Student: What is the target?

Tutor: It is an antibiotic biosynthesis monooxygenase from Gemmatimonadota, possibly just one domain of it. The site combines strands, helices and loops, with charged and hydrophobic side chains close together.

Student: The target sequence is MPRVLTAVRVTVGPAQETEWLATVHALAARLVSRGMHLWVFRARDEAGAFLEFTEGKDDAQHRRHGPADAEEAGLERRLLELAHYPTTSVPVWEEVPTPSPEARS

The starting binder is an antibody Fv: VH: EVQLVESGGALVQPGRSLRLSCAASGFTFSNYNMHWVRQAPGKGLEWVSGINGSGSDTGYADSVKGRFTISRDNAKNSLYLQVNSLRAEDTALYYCVKAEFAIRSEYWNDIGFDYWGQGTLVTVSS VL: DIVMTQFPLSLPVTPGEPASISCRSSQSLVDSNGNNYLDWYLQKPGQSPQLLIYLNTIRASGVPDRFSGSGSGTDFTLKISRVEAEDVGVYYCMQSFDGPTFGQGTRLEIK

In silico complex, binder last:
């Protein structure tokens, strides 16, 4: 089953950045327990710009990764309050797996 | 404070058209999916249409598909519903509705309609 | 369309007593992650609807803990542990697993 990924460009004001990073890292820690990943990369040349990746083990998990409880719902809500998420469509990517050694030989 | 203010409802004859508008404030509008929900006088709630944060993806109830068009202008913090070929059964109070989650819970699927406007009344009568 | 059926349609209650409202869907509302896409709304007389519970079990901000949701798959229940006078109105369940659809409503009234 191919992994599925989205990548979104997020902008965060300087007054909100510390709390946004703490919030996104708290959410990422919770997602790991479900076999999902949330990664954040800072733009090197643009203050307040980040690339946020959300990875699921397959399309079904990625498509429907809503909050598991009230605490996680609060984290999701806070992210949307602290940052500006994209106004354009967000393409979904699937992994092109590396062929197994058996298949190559 | 989140505010949603609808306008554009009127009394019209069958077959006519209206454009409903919703002015949003108190939140980052483009981060959230938006919806229209209607309620016929003395009746229950019926979802009409939804649109994602960017405006690139839309959904419609079967009863309005092909006749209604949802759109948004993120620069003006505004949501719209173009309602064409109106029928008597379209008579209702039309609510502008904000979803709780836009990007992370579901790409087109929304959960938790957490803020509702006061509604704008459309009456279709011959 | 997923059909949502509520019962009872009318629920007279005594203040201070518990109340339950049931909602049944024509197909499962659970996804592969175990989330149930079922919301509860209250419409008080003369007001717009307000969100009580989403994802079956998560209370919206400011909703008292006397409201709770339970169930899974196709059968769901809203419980009010102790009814207060301000709880009167019409309760709707809604599925958001596919294009959203509402139940027909349950009118809660004080005896």
């Amino acid at each position: 089953m191919p992994r599925v990924l989205t990548a979104v460009r997020v902008t965060v004001g300087p007054a909100q950045e510390t709390e946004w990073l703490a919030t996104v890292h708290a959410l990422a820690a919770r997602l790991v327990s479900r076999g999902m990943h949330l990664w954040v990369f800072r733009a090197r040349d643009e203050a307040g710009a980040f690339l946020e990746f959300t990875e699921g083990k397959d399309d079904a998990q990625h498509r429907r990764h809503g909050p598991a409880d009230a605490e996680e719902a609060g984290l999701e809500r806070r992210l949307l309050e602290l940052a500006h998420y994209p106004t354009t469509s967000v393409p979904v990517w699937e992994e092109v797996p590396t062929p197994s050694p058996e298949a190559r030989s | 404070e989140v505010q949603l203010v609808e306008s554009g409802g009127a009394l019209v004859q069958p077959g006519r058209s209206l454009r409903l508008s919703c002015a949003a404030s108190g939140f980052t509008f483009s981060n959230y999916n938006m919806h229209w929900v209607r309620q016929a006088p003395g009746k229950g709630l019926e979802w009409v249409s939804g649109i994602n944060g960017s405006g690139s993806d839309t959904g419609y109830a079967d009863s309005v598909k092909g006749r209604f068009t949802i759109s948004r202008d993120n620069a003006k913090n505004s949501l719209y519903l173009q309602v064409n070929s109106l029928r008597a059964e379209d008579t209702a109070l039309y609510y502008c509705v904000k979803a709780e989650f836009a990007i992370r819970s579901e790409y087109w699927n929304d959960i938790g309609f957490d803020y509702w406007g006061q509604g704008t009344l459309v009456t279709v009568s011959s | 369309d997923i059909v949502m059926t509520q019962f009872p349609l009318s629920l007279p209650v005594t203040p201070g007593e518990p109340a339950s409202i049931s909602c049944r869907s024509s197909q499962s509302l659970v996804d592969s992650n175990g989330n149930n896409y079922l919301d509860w709304y209250l419409q008080k007389p003369g007001q717009s609807p307000q969100l009580l519970i989403y994802l079956n079990t998560i209370r919206a901000s400011g909703v008292p803990d006397r409201f709770s949701g339970s169930g899974s798959g196709t059968d769901f229940t809203l419980k009010i542990s102790r009814v207060e006078a301000e709880d009167v109105g019409v309760y709707y369940c809604m599925q958001s697993f596919d294009g959203p659809t509402f139940g027909q409503g349950t009118r809660l009234e004080i005896k």

Tutor: HC and LC mark the binder's heavy and light chains, numbered sequentially along each; other residues are the target's. All structures and binding effects here are predictions, not measurements. The starting Fv has no reliable pose.

Student: What happens with HC Asn31 to Arg, HC Glu106 to Asp and HC Asp110 to Asn?

Tutor: Predicted affinity increases, and a pose emerges. HC Arg31, in CDR-H1, lies against Leu80, Tyr85 and Thr87 and hydrogen-bonds to the Tyr85 and Pro86 backbone. In CDR-H3, HC Asp106 grazes Ser89 and Val90, while HC Asn110 makes no lasting contact. Their separate contributions are unknown, but together they become the parent sequence.

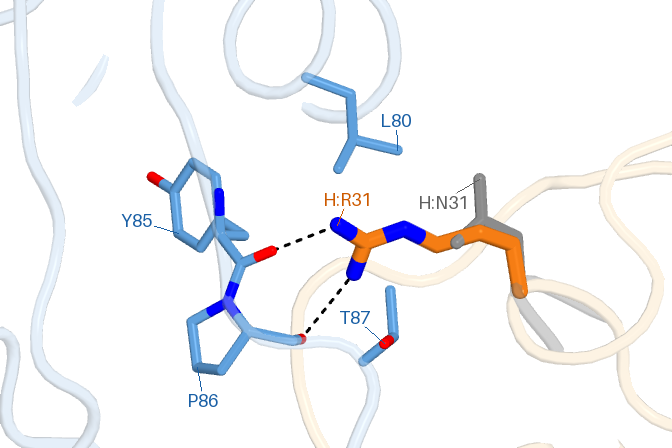
HC Asn31 to Arg beside Leu80, Tyr85, Pro86 and Thr87, with the old side chain gray, the new one orange and target residues blue. Each close-up shows one of several predicted models, with close polar atoms joined by dashes; only those that persist from model to model count as bonds in the text.

Student: And HC Arg31 to Val?

Tutor: That is a predicted loss, with no dependable pose. Valine probably lacks both the reach for that patch and arginine's side-chain hydrogen-bond donors. The parent sequence stays.

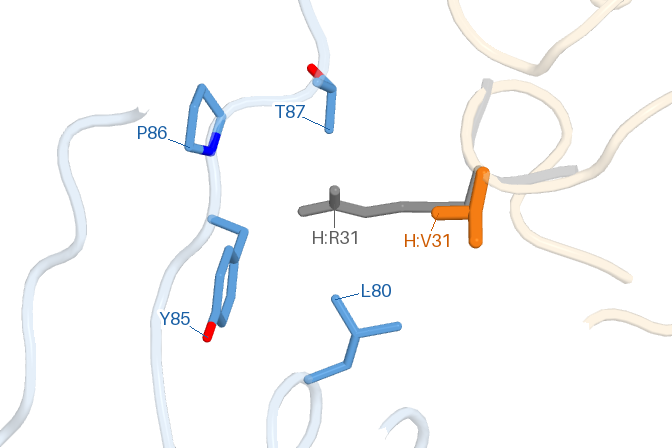
HC Arg31 to Val near Leu80, Tyr85, Pro86 and Thr87.

Student: What about HC Asp57 to Asn, HC Ala102 to Glu and LC Asp31 to Ser?

Tutor: These are expected to hurt, and the pose becomes uncertain, so they are dropped. Neutralizing HC Asp57 in CDR-H2 forfeits a salt bridge with Arg63. HC Ala102 only brushes Leu80, a hydrophobic neighbor that may not suit glutamate, and LC Asp31 has no stable contact. Any of the three could be responsible.

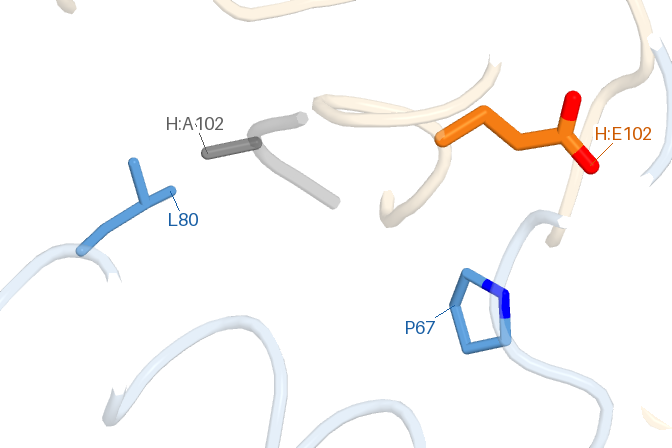
HC Ala102 to Glu with Pro67 and Leu80.

Student: How do LC Tyr37 to Phe and LC Ile58 to Tyr fare?

Tutor: Predicted affinity is about unchanged. LC Phe37 rests against Arg64, where the tyrosine has no consistent contact. In CDR-L2, LC Ile58 touches Asp69 and Ala70; tyrosine keeps Asp69 and exchanges Ala70 for a hydrogen bond to the Ala68 backbone. New contacts need not add up to a gain, and neither mutation is kept.

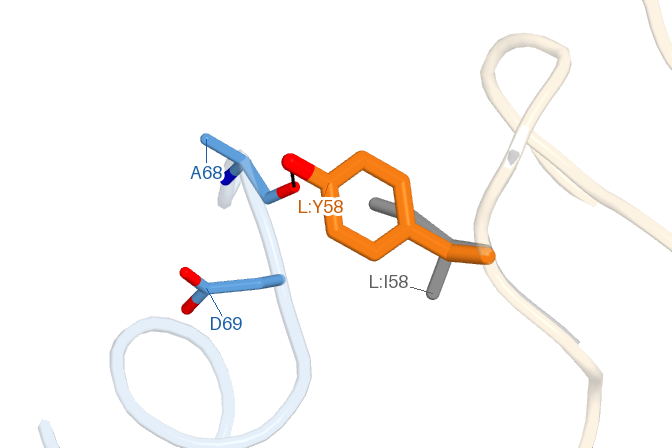
LC Ile58 to Tyr beside Ala68 and Asp69.

Student: What of HC Arg31 to Leu, HC Arg104 to Ser and LC Asn33 to Gly?

Tutor: That design brings a large predicted loss and no trustworthy pose. HC Arg104, in CDR-H3, forms salt bridges with Glu52 and Glu76 while nestling against Leu79, Leu80 and Tyr85. Serine has neither its charge nor its length. HC Arg31's side-chain donors go too, as does LC Asn33's packing on Arg34, so the cause may be shared. The parent sequence stands.

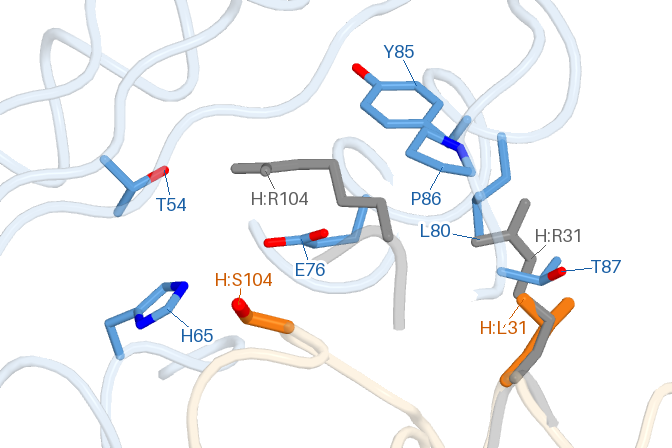
HC Arg104 to Ser and HC Arg31 to Leu, with Glu76, Leu80, Tyr85 and Pro86.

Student: And HC Tyr107 to Gly with LC Asp98 to Thr?

Tutor: Predicted affinity decreases sharply, with no clear pose, and both are discarded. The HC Tyr107 ring covers His65 and Gly66; glycine removes it and may loosen CDR-H3. LC Asp98 only skims Arg64, which makes the tyrosine the likelier cause, though this design cannot separate them.

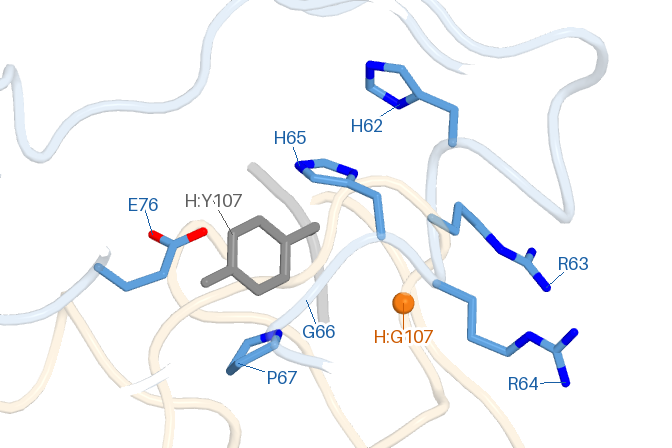
HC Tyr107 to Gly near Arg64, His65, Gly66 and Pro67.

Student: What follows from HC Ser54 to Asn, HC Phe101 to Trp and HC Arg104 to Phe?

Tutor: A predicted loss, without a reliable pose, so none is retained. HC Ser54 sits against Ser89, and HC Phe101 against Pro67 and Ala73, where larger side chains might crowd. Phenylalanine at HC 104 offers hydrophobic surface but cannot form salt bridges with the two glutamates.

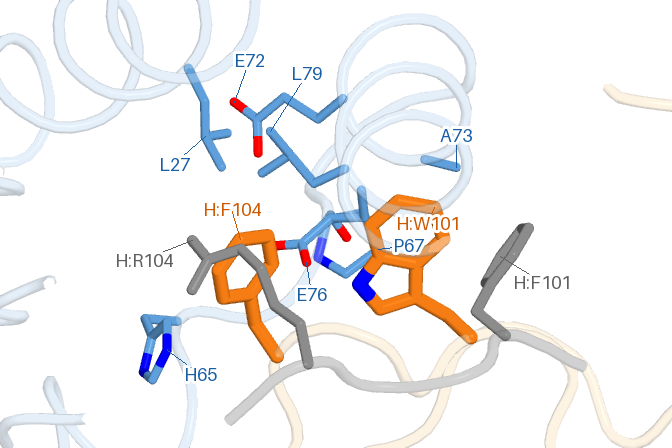
HC Arg104 to Phe and HC Phe101 to Trp, with Pro67, Ala73, Glu76 and Leu79.

Student: How about HC Arg31 to Thr with HC Ala102 to Leu?

Tutor: The pair is expected to hurt and leaves the pose unresolved. Threonine can hydrogen-bond, but is probably too short to replace arginine along Tyr85 and Pro86. Leucine adds bulk where alanine just reaches Leu80, with unknown effect. The parent sequence remains.

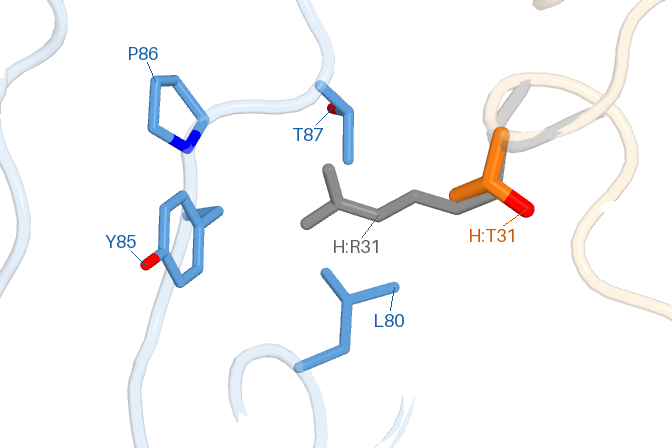
HC Arg31 to Thr near Leu80, Tyr85, Pro86 and Thr87.

Student: And HC Ile103 to Leu alone?

Tutor: There is no appreciable predicted change, and it is not adopted. Isoleucine hardly meets Leu80 and leucine makes no persistent contact, so this CDR-H3 side chain seems peripheral.

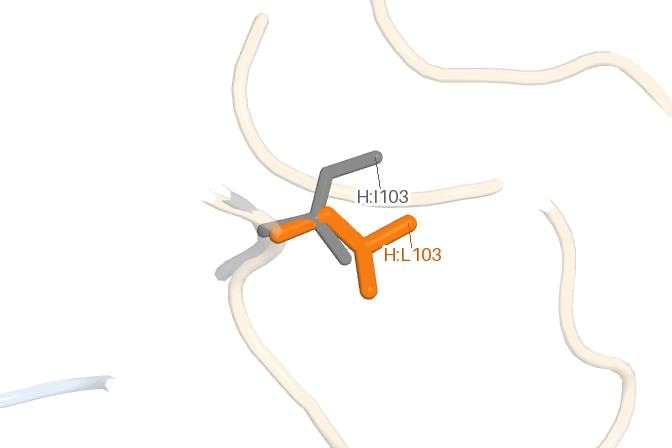
HC Ile103 to Leu, with no target residue close enough to draw.

Student: What about HC Ile103 to Asn with HC Ile111 to Arg?

Tutor: These give a predicted gain and join the parent sequence. HC 103 grazes Leu80 before and after. At HC 111, a faint touch on Pro67 becomes a hydrogen bond to its backbone. A long donor reaching a loop carbonyl is a plausible explanation, although the arginine is not tested alone.

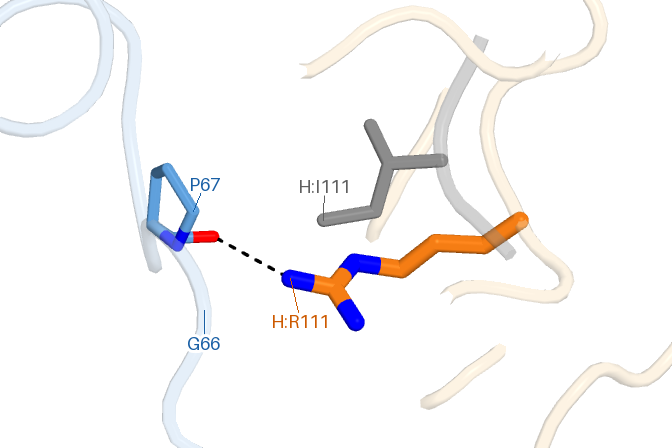
HC Ile111 to Arg beside Gly66 and Pro67.

Student: What do HC Arg31 to Thr and HC Ser105 to Gly do together?

Tutor: They are expected to hurt badly, and no pose is convincing. Besides replacing HC Arg31, with its packing and backbone bonds, this removes the hydroxyl of HC Ser105, which here hydrogen-bonds to His65. Glycine may also make CDR-H3 floppier. Neither is carried forward.

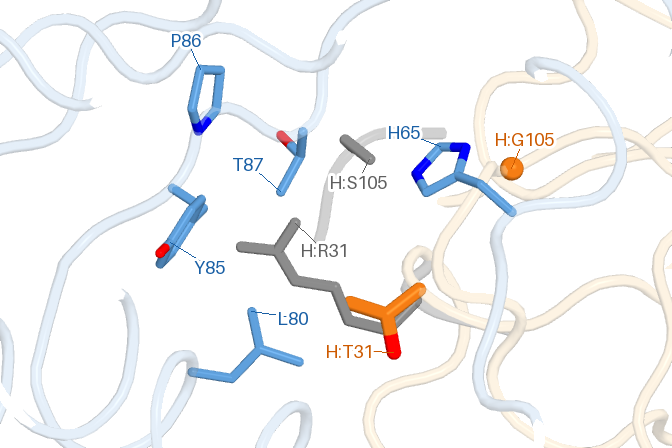
HC Arg31 to Thr and HC Ser105 to Gly, with His65, Leu80, Tyr85 and Pro86.

Student: And LC Asp31 to Glu?

Tutor: Predicted affinity increases. In the current parent sequence, this CDR-L1 aspartate only brushes Arg64, whereas glutamate forms a salt bridge with it. The charge is the same, so the extra methylene probably supplies the missing reach. The mutation is kept.

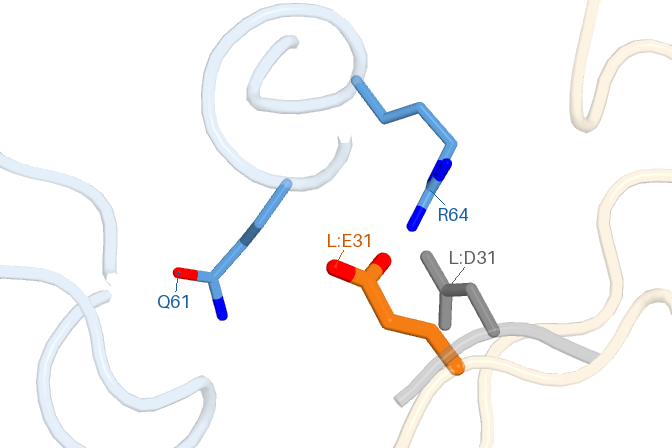
LC Asp31 to Glu with Gln61 and Arg64.

Student: What comes of HC Ser30 to Ala and HC Ala99 to Glu?

Tutor: They are expected to help, and both enter the parent sequence. HC Ala30 settles against Thr87, which serine scarcely touches, while HC 99 has no steady target contact either way. Elsewhere, HC Arg104 gains packing on Glu76, and HC Arg31 loses its bond to Pro86. These mixed shifts do not clearly explain the gain.

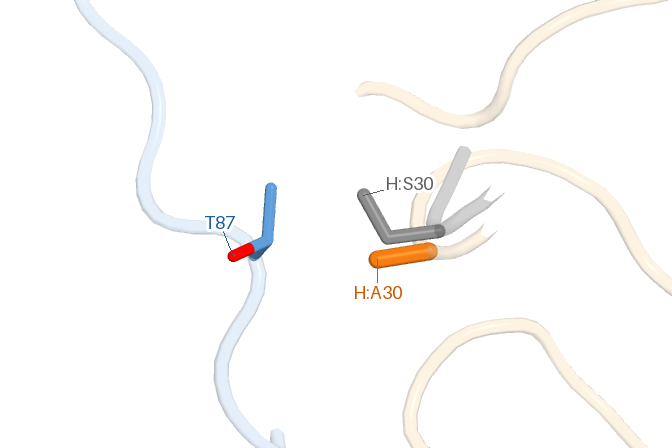
HC Ser30 to Ala beside Thr87.

Student: How does HC Arg104 to His fare?

Tutor: The predicted loss is large, and the pose is no longer reliable. Histidine is shorter and mostly neutral, so it probably cannot bridge Glu52 and Glu76 while lying along Leu79, Leu80 and Tyr85. This single mutation isolates the position's importance, and the arginine stays.

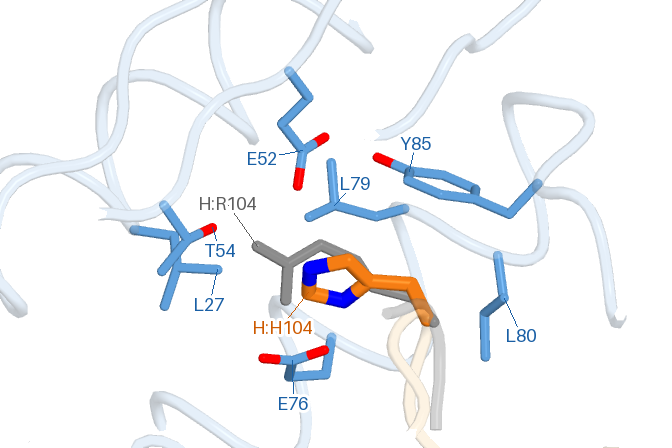
HC Arg104 to His among Glu52, Glu76, Leu79, Leu80 and Tyr85.

Student: And HC Ser105 to Arg, LC Asn35 to Lys and LC Leu55 to Met?

Tutor: That is a predicted gain, and all three are kept. HC Ser105 by now only skims Val8, His65 and Val90. Arginine reaches the strands, forming a salt bridge with Glu52, hydrogen-bonding to Thr54 and to Thr6's side chain and backbone, and packing against Thr6, Val8 and Tyr85. LC Lys35 trades asparagine's light touch on Ala68 for a salt bridge with Asp69. LC Met55 rests on Ala68 as leucine does. Both new charges find acidic partners, which may explain the result, but no mutation is isolated.

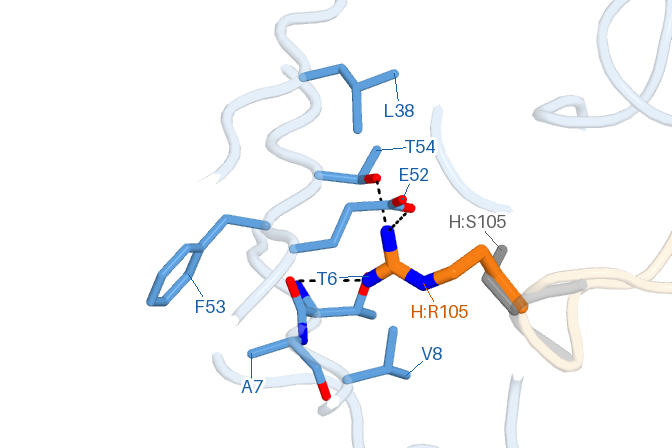
HC Ser105 to Arg with Thr6, Val8, Glu52 and Thr54.

Student: Which design is best overall?

Tutor: This last one, with a confidently modelled interface and a large predicted gain over the start: VH: EVQLVESGGALVQPGRSLRLSCAASGFTFARYNMHWVRQAPGKGLEWVSGINGSGSDTGYADSVKGRFTISRDNAKNSLYLQVNSLRAEDTALYYCVKEEFANRRDYWNNRGFDYWGQGTLVTVSS VL: DIVMTQFPLSLPVTPGEPASISCRSSQSLVESNGKNYLDWYLQKPGQSPQLLIYMNTIRASGVPDRFSGSGSGTDFTLKISRVEAEDVGVYYCMQSFDGPTFGQGTRLEIK

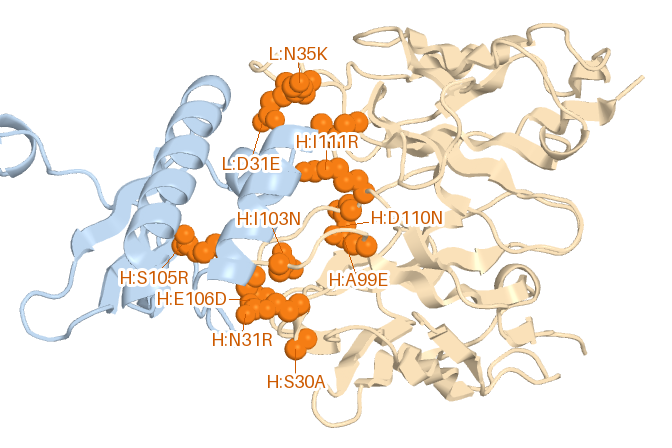
The final complex, with the target pale blue, the binder pale orange and side chains that differ from the start as orange spheres.

Student: So what does this target want from a binder?

Tutor: The predictions favor long, positive side chains that both pack and donate hydrogen bonds. Single mutations support arginine at HC 104, between Glu52 and Glu76, and at HC 31, along Tyr85 and Pro86. They also support LC Glu31, long enough to reach Arg64.

Evidence from combined mutations and modelled contacts favors HC Arg105 at the strands, LC Lys35 opposite Asp69, HC Asp57 opposite Arg63, and the rings of HC Phe101 and HC Tyr107 against the loop from His65 to Pro67. HC Arg111 bonds to that loop's backbone, though it sits near the like-charged Arg34. HC 103 appears tolerant.

The predictions argue against shortening or neutralizing HC Arg31 and HC Arg104 and, less directly, against glycine at HC 105 or HC 107. They favor charges that can reach a specific partner, while added hydrophobic bulk shows no clear benefit.